Nanobody design review: DUF2442 domain-containing protein

Target, a DUF2442 domain-containing protein: MNITERELVEAERNMARLRGDARAVSAHYDRRADRVLVRLSTGLELAFPPSMAEGLADASPADLNQIEVSPAGLGLHWPRLDADLYLPALLQGVFGSPSWMAA

Starting nanobody, numbered sequentially along the chain: QGQLVESGGGLVQPGGSLRLSCADAGSIRRGTLMAWYRQAPGKERELVARILNKSFIDYADFVKGRFTISRDNAKSTLYLQMNSLKPEDTAMYYCARQSLWDEDLRLYWGQGTRVTVSA

Backbone model:
């Protein structure tokens, strides 16, 4: 059984559209797993370790626990760290400045 | 809502440089995207560069390597350093602000500053 090249291209285009429309609905820090978990409007969940993200990497669990999601779901803020992440960038695999990402 | 005021535009020869500034009379607050857009005659306004903070900066493909966006929060000022300018960069350049923490994602625009690149 072969999936046609056209069908594969269409599937890839649909996934790119879904990622472009995704918004954060909620976020929390799972201390046991050491993961920030972001529930998306698509029904999917983004999970990443705090060490991956610039501004979160050396934070205590207590400070990571408090997360605010912006009204339209594009921004994530940690009030006790004064750290801000941009959801569209996270979905593209960008978790910090170019120098951070190269390290 | 504060006013955005651009400056630094002008006439420059190809290969030259300009530094655009955008003063934000209303202070720049946490969670605010700042951006430069441009519009050439007869064309749609297009993103040039966007910055949330040092960690999150985005450039249009045509700009990478030639322009640098930065912000100075103490001065409430956004900058665009433009190097290696080409005639194709001739446009009105607009500063824009979008708070991620407002109920909507409305862009607020300055009046623009003109950049002309010609021999």
């Amino acid at each position: 059984m072969n999936i046609t090249e056209r069908e594969l291209v269409e599937a890839e285009r649909n996934m790119a559209r879904l990622r472009g429309d995704a918004r954060a609905v909620s976020a929390h820090y799972d201390r046991r797993a050491d993961r920030v978990l972001v529930r998306l409007s698509t029904g999917l969940e983004l999970a990443f370790p705090p060490s991956m993200a610039e501004g979160l990497a050396d934070a205590s669990p207590a400070d990571l626990n408090q997360i605010e999601v912006s009204p339209a779901g594009l921004g994530l803020h940690w009030p006790r760290l004064d750290a801000d992440l941009y959801l569209p960038a996270l979905l593209q695999g960008v978790f910090g400045s170019p120098s951070w990402m190269a390290a | 809502q504060g006013q955005l005021v651009e400056s630094g535009g002008g006439l420059v020869q190809p290969g030259g440089s300009l530094r655009l500034s955008c003063a934000d009379a209303g202070s720049i607050r946490r969670g605010t995207l700042m951006a430069w857009y441009r519009q050439a005659p007869g064309k749609e306004r297009e993103l040039v560069a966007r910055i949330l903070n040092k960690s999150f900066i985005d450039y249009a493909d045509f700009v990478k390597g030639r322009f640098t966006i930065s912000r100075d929060n103490a001065k409430s000022t956004l900058y665009l350093q433009m190097n290696s300018l080409k005639p194709e960069d001739t446009a009105m350049y607009y500063c824009a602000r979008q708070s991620l923490w407002d109920e909507d994602l409305r862009l607020y625009w300055g009046q623009g500053t003109r950049v002309t690149v010609s021999a």

All structures and effects here come from computed predictions and their comparison, not from measurement.

1. The binder bearing Leu52Phe, Leu105Gly and Leu107Tyr is predicted to fall far short of the starting design, which remains the current lead. In CDR2, Phe52 extends the leucine's contact with target Tyr86 to Asp84 and Leu85. In CDR3, Gly105 gives up packing against target Ala72 and Leu74, while position 107 has no lasting contact either way. Binder Ser55 also loses its hydrogen bond to target Glu54. Removing the nonpolar side chain at 105 is a plausible cost, but no mutation is isolated.

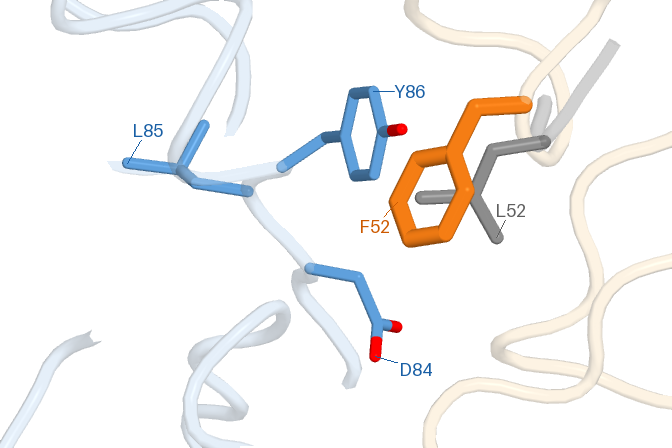
Leu52Phe is shown with the old side chain in gray, the new one in orange, and target Asp84, Leu85 and Tyr86 in blue. Only one of the repeated predictions is pictured each time, with dashes for its possible hydrogen bonds; the text follows the consensus of the predictions, so the two can differ.

2. The Phe56Ile variant is expected to bind less tightly than the current lead. The CDR2 phenylalanine lies against a hydrophobic patch of target Leu85, Tyr86, Ala89 and Phe95, whereas the smaller isoleucine meets only target Pro98. Binder Asn53 gains a hydrogen bond to target Asp84, but binder Ser55 loses its backbone bond to target Ser97. In this background, the new contacts apparently do not repay the losses.

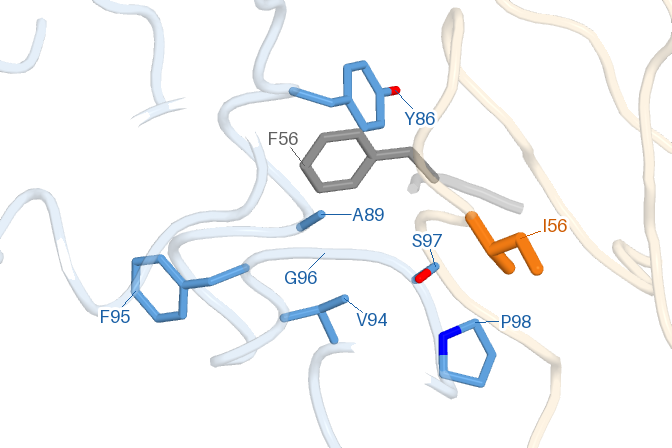
Phe56Ile is shown with target residues including Tyr86, Ala89, Phe95 and Pro98.

3. Lys54Ile seems to hurt predicted binding. In CDR2, the lysine only grazes target Ser97, while isoleucine forms a backbone hydrogen bond with it and rests against target Glu54. However, binder Arg30 loses its salt bridge to target Asp84, and binder Ser55 its hydrogen bond to target Glu54. Depriving these carboxylates of polar partners may outweigh the added contacts.

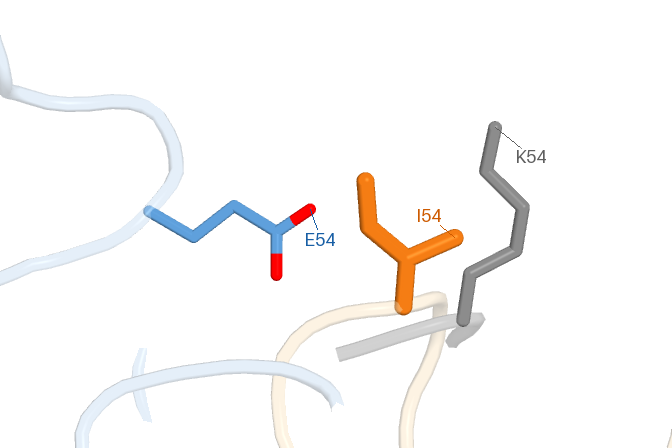
Lys54Ile is shown with target Glu54.

4. The binder bearing Arg30His, Phe56Ile and Leu107Glu is predicted to outperform the current lead, and replaces it. In CDR1, His30 stays against target His77 but gives up arginine's salt bridge to target Asp84. Ile56 leaves the hydrophobic patch for target Ser97 and Pro98, bonding to the serine through its own backbone, and Glu107 has no stable contact. Binder Leu52 now reaches target Asp84 and Leu85, and binder Asn53 bonds to the backbone of target Asp82. Since Phe56Ile alone fares worse, the gain appears to need at least one of its companions.

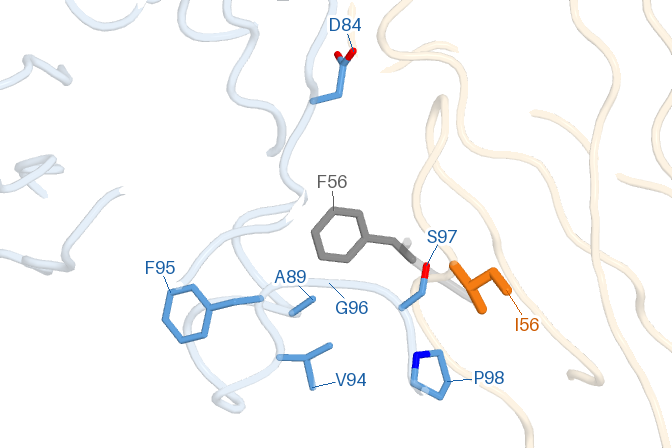
Phe56Ile is shown with target residues including Asp84, Phe95, Ser97 and Pro98.

5. The Ile56Asp variant is expected to bind far less tightly than the current lead. Aspartate leaves target Ser97 and Pro98 to sit against Tyr86 and hydrogen-bond to its backbone. Binder Lys54 loses a salt bridge to target Asp82, and binder Tyr59 parts from target Pro98. One hydrogen bond is probably poor compensation for placing a charge beside a largely nonpolar surface.

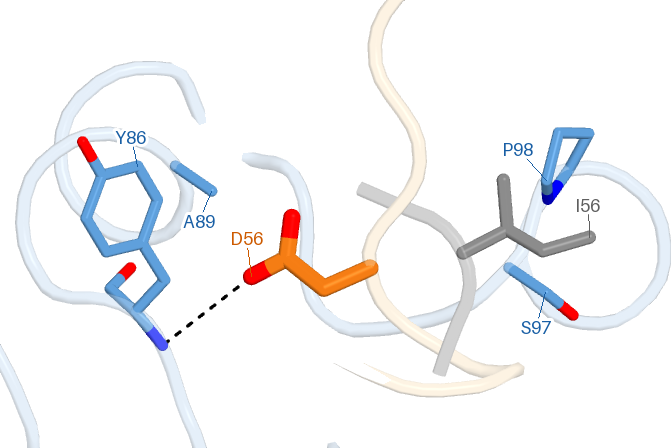
Ile56Asp is shown with target Tyr86, Ala89, Ser97 and Pro98.

6. Ile56Gln seems to hurt predicted binding badly. Glutamine exchanges target Ser97 and Pro98 for Leu85 and Tyr86, bonding to the tyrosine's backbone. Binder Asn53 gains a bond to the backbone of target Asp84 but loses its earlier contacts with that residue and with the Asp82 backbone. Glutamine is neutral, which suggests that polarity or shape matters here even without a charge.

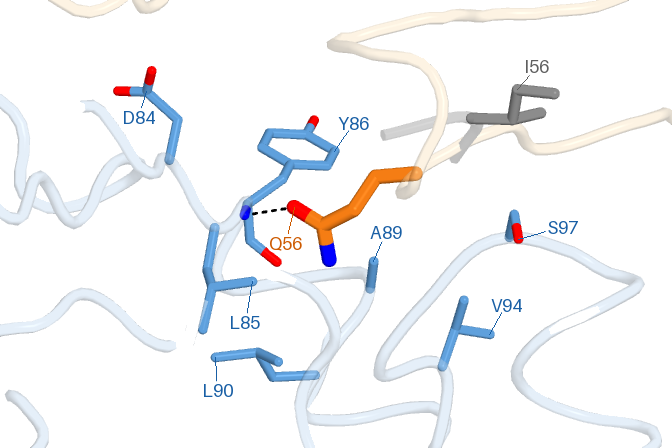
Ile56Gln is shown with target residues including Asp84, Leu85, Tyr86 and Ser97.

7. The binder bearing Leu33Ala is predicted to underperform the current lead by a wide margin. This CDR1 leucine leans on target Tyr86, and alanine keeps no regular contact with the target. Binder Tyr59 also comes away from target Pro98. A methyl group is probably too short to cover the Tyr86 ring.

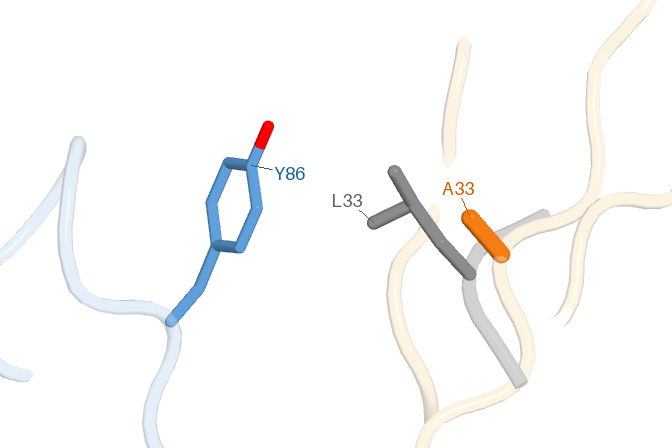
Leu33Ala is shown with target Tyr86.

8. The variant with Gly31His, Asn53Arg and Trp101Met is expected to bind much less tightly than the current lead. In CDR1, His31 trades glycine's backbone bond to target Asp84 for packing against target Ser70 and Gly75 to His77. In CDR2, Arg53 replaces hydrogen bonds to target Asp82 and Asp84 with a salt bridge to Asp82. In CDR3, Trp101 spans target Glu68 to Pro71 and His77, of which methionine retains only Pro71. Losing the broad indole may be costly, though the three effects cannot be separated.

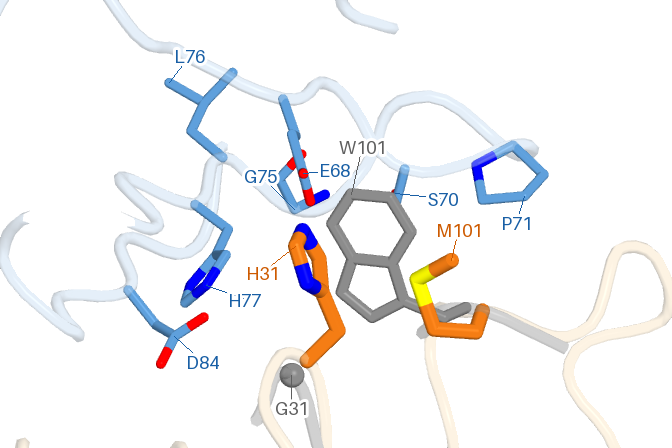
Trp101Met and Gly31His are shown with target residues including Glu68, Pro71, His77 and Asp84.

9. Combining Arg29Ser, His30Arg and Ile56Phe seems to hurt predicted binding. Position 29 in CDR1 has no persistent contact before or after. Arg30 recovers the salt bridge to target Asp84, and Phe56 returns to the hydrophobic patch. Meanwhile, binder Leu52 and Asn53 lose the contacts gained in variant 4. This suggests that His30 and Ile56 together seat CDR2 better, although Arg29Ser could also contribute.

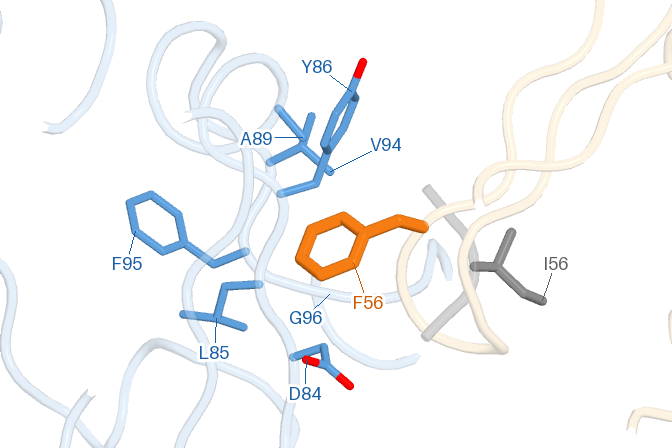
Ile56Phe is shown with target residues including Leu85, Tyr86, Ala89 and Phe95.

10. The binder bearing Leu100Tyr is predicted to fare far worse than the current lead. In CDR3, tyrosine preserves leucine's packing against target Leu74 and Tyr86, adds Gly75, and bonds through its backbone to target Ser70. Binder Asn53 loses its bond to the backbone of target Asp82. These contacts do not explain so large a drop.

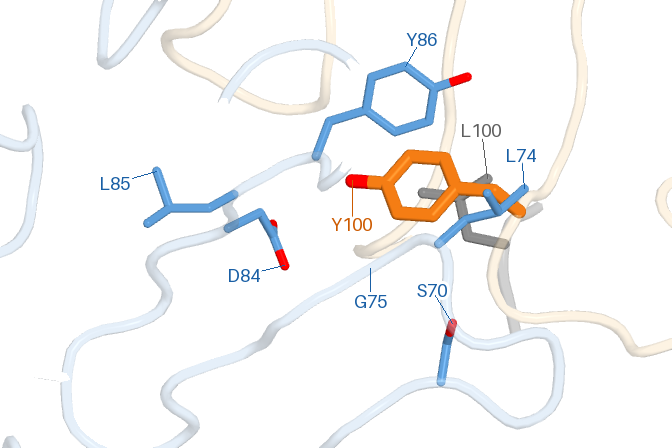
Leu100Tyr is shown with target residues including Ser70, Leu74, Gly75 and Tyr86.

11. The Ile56Asn variant is expected to bind far more weakly than the current lead. Asparagine rests on target Tyr86 instead of Ser97 and Pro98, and binder Leu52 slips off target Asp84 and Leu85. Aspartate, glutamine and asparagine all shift toward Tyr86, so a polar side chain here appears to disturb how CDR2 sits.

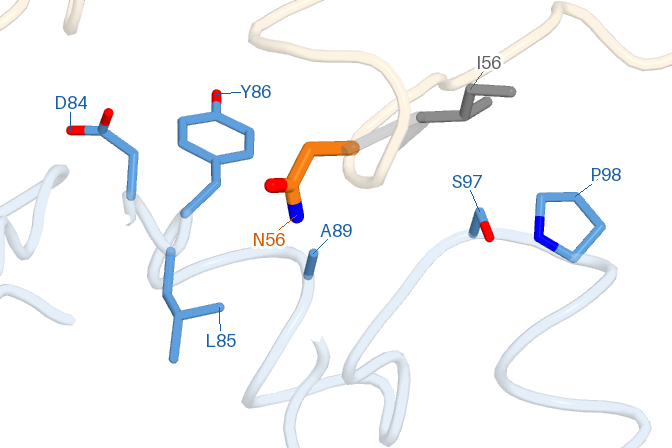
Ile56Asn is shown with target residues including Tyr86, Ser97 and Pro98.

12. Leu100Val seems to weaken predicted binding sharply. The shorter valine keeps target Leu74 and gains a backbone bond to Ser70, but no longer reaches Tyr86. Binder Asn53 again loses its bond to the backbone of target Asp82. With tyrosine also disfavored, the site seems to suit leucine's particular length and shape.

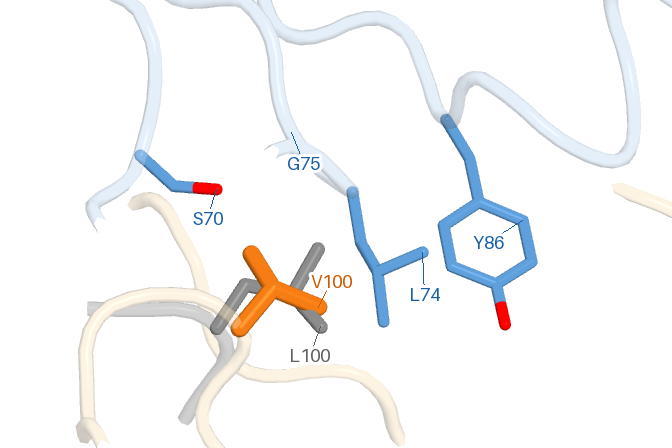
Leu100Val is shown with target Ser70, Leu74, Gly75 and Tyr86.

13. The binder bearing His30Asn is predicted to trail far behind the current lead. Asparagine forms a hydrogen bond to target Asp82 but abandons target His77. Both histidine and arginine at position 30 lie against that ring, so this packing may be worth more than the new polar contact.

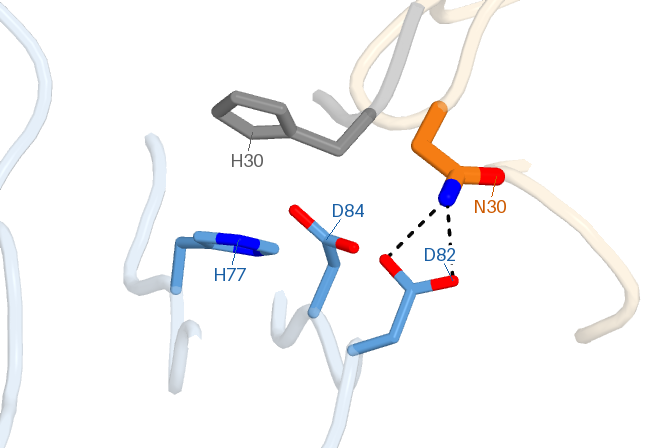
His30Asn is shown with target His77, Asp82 and Asp84.

14. The Ser99Asp variant is expected to bind more tightly, and becomes the current lead. Neither residue at this CDR3 position holds a contact with the target. Elsewhere, binder His30 gains a hydrogen bond to target Asp84 and binder Lys54 settles against target Asp82, while binder Leu52 loses target Leu85. An indirect effect on loop shape is possible, but the contacts do not establish a cause.

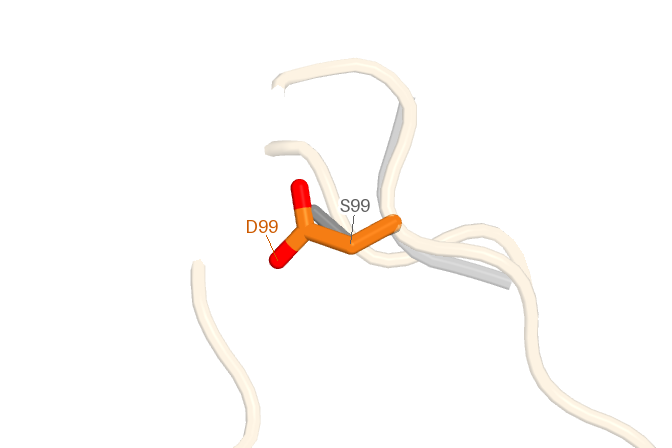
Ser99Asp is shown, with no target residue near enough to draw.

15. Combining His30Arg, Lys54Arg and Ser55Arg seems to hurt predicted binding. Arg30 stays against target His77 and forms a salt bridge with Glu68, but loses histidine's hydrogen bonds to His77 and Asp84. Arg54 drops lysine's salt bridge to target Asp82, while Arg55 in CDR2 lies against target Glu54, which serine only brushes. Although no mutation is isolated, these acidic residues seem to need well-placed partners more than extra positive charge.

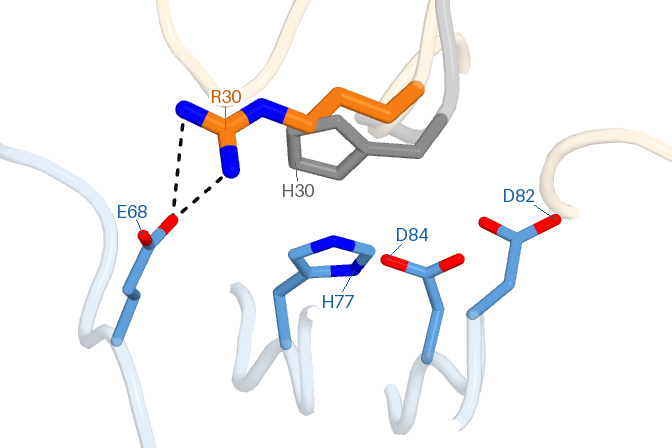
His30Arg is shown with target Glu68, His77, Asp82 and Asp84.

16. The binder bearing Thr32Ser is predicted to outperform the current lead, and takes its place. This CDR1 position has no sustained target contact with either side chain, but binder Leu52 regains target Leu85. Removing threonine's methyl group might let the neighboring loops settle, though the contacts offer little explanation.

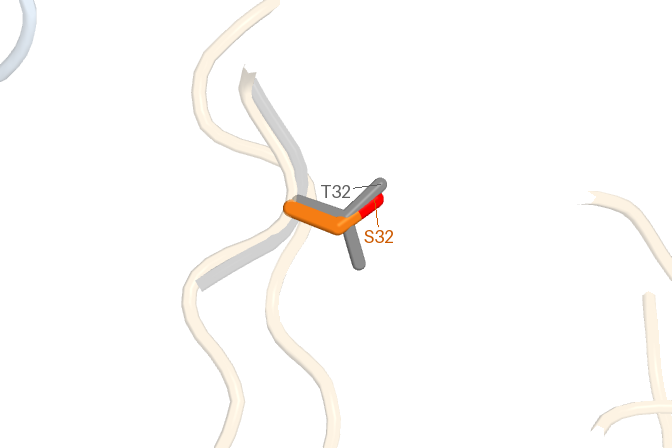
Thr32Ser is shown, with no target residue near enough to draw.

17. The variant with Gly31Thr, Ser55Asn and Leu105Thr is expected to bind far less tightly than the current lead. Thr31 loses glycine's faint contact with target Asp84, and Asn55 bonds to the Asp84 backbone in place of serine's bond to target Glu54. The smaller, more polar Thr105 only skims target Ala72 and Leu74, which leucine covers. Binder His30 also disengages from target Asp84. Any of these changes could contribute.

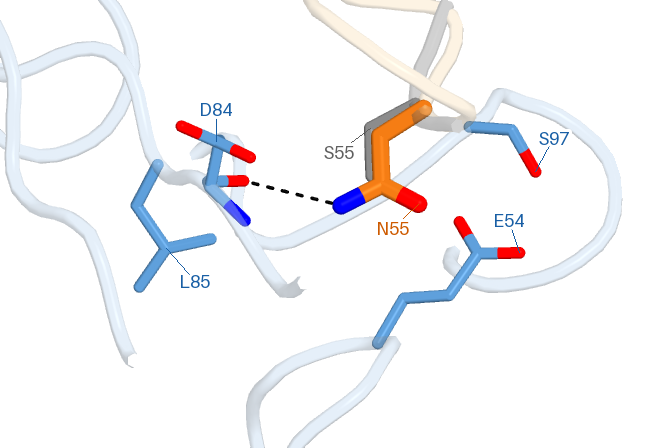
Ser55Asn is shown with target Glu54, Asp84, Leu85 and Ser97.

The best design overall is variant 16, which carries Arg30His, Thr32Ser, Phe56Ile, Ser99Asp and Leu107Glu. It is predicted to bind far better than the starting nanobody, and its interface is modelled with confidence.

Final sequence: QGQLVESGGGLVQPGGSLRLSCADAGSIRHGSLMAWYRQAPGKERELVARILNKSIIDYADFVKGRFTISRDNAKSTLYLQMNSLKPEDTAMYYCARQDLWDEDLREYWGQGTRVTVSA

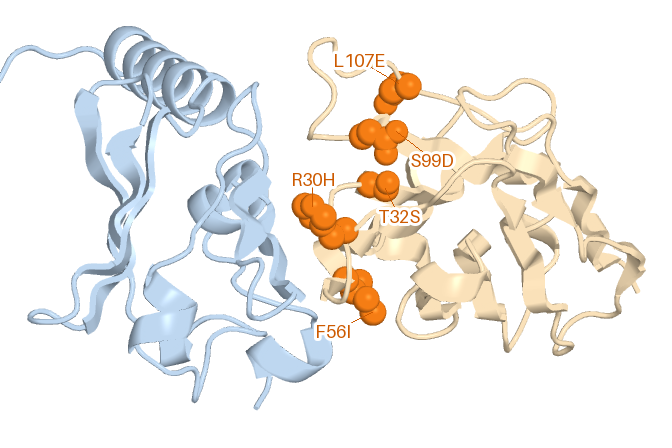
The final complex is shown with the target in pale blue, the binder in pale orange, and side chains that differ from the start as orange spheres.

The predictions favor a binder that surrounds target Tyr86 with aliphatic side chains, here Leu33, Leu52, Ile57 and Leu100. The evidence is most direct for Leu33 and Leu100, where single replacements are very costly. Binder Trp101 spreads over target Glu68 to Pro71 and Gly75 to His77, and binder Leu105 covers target Ala72 and Leu74. A broad aromatic and a nonpolar side chain look appropriate there, although both are changed only in combinations.

On the polar part of the site, the predictions favor binder His30 against target His77 and Asp84, with binder Asn53 hydrogen-bonding to target Asp82 and Asp84. Binder Lys54 and Ser55 supply partners for target Asp82 and Glu54, respectively. Binder position 56 does best with a hydrophobic residue, and isoleucine against target Ser97 and Pro98 comes out ahead only in designs that also carry His30 and Glu107. Binder Ser32 and Asp99 are favored despite lacking direct contacts.

The predictions disfavor polar residues at binder position 56, alanine at 33, valine or tyrosine at 100, asparagine at 30 and isoleucine at 54, as well as every tested combination that introduces arginine. They give little reward to a new hydrogen bond that comes at the expense of existing packing.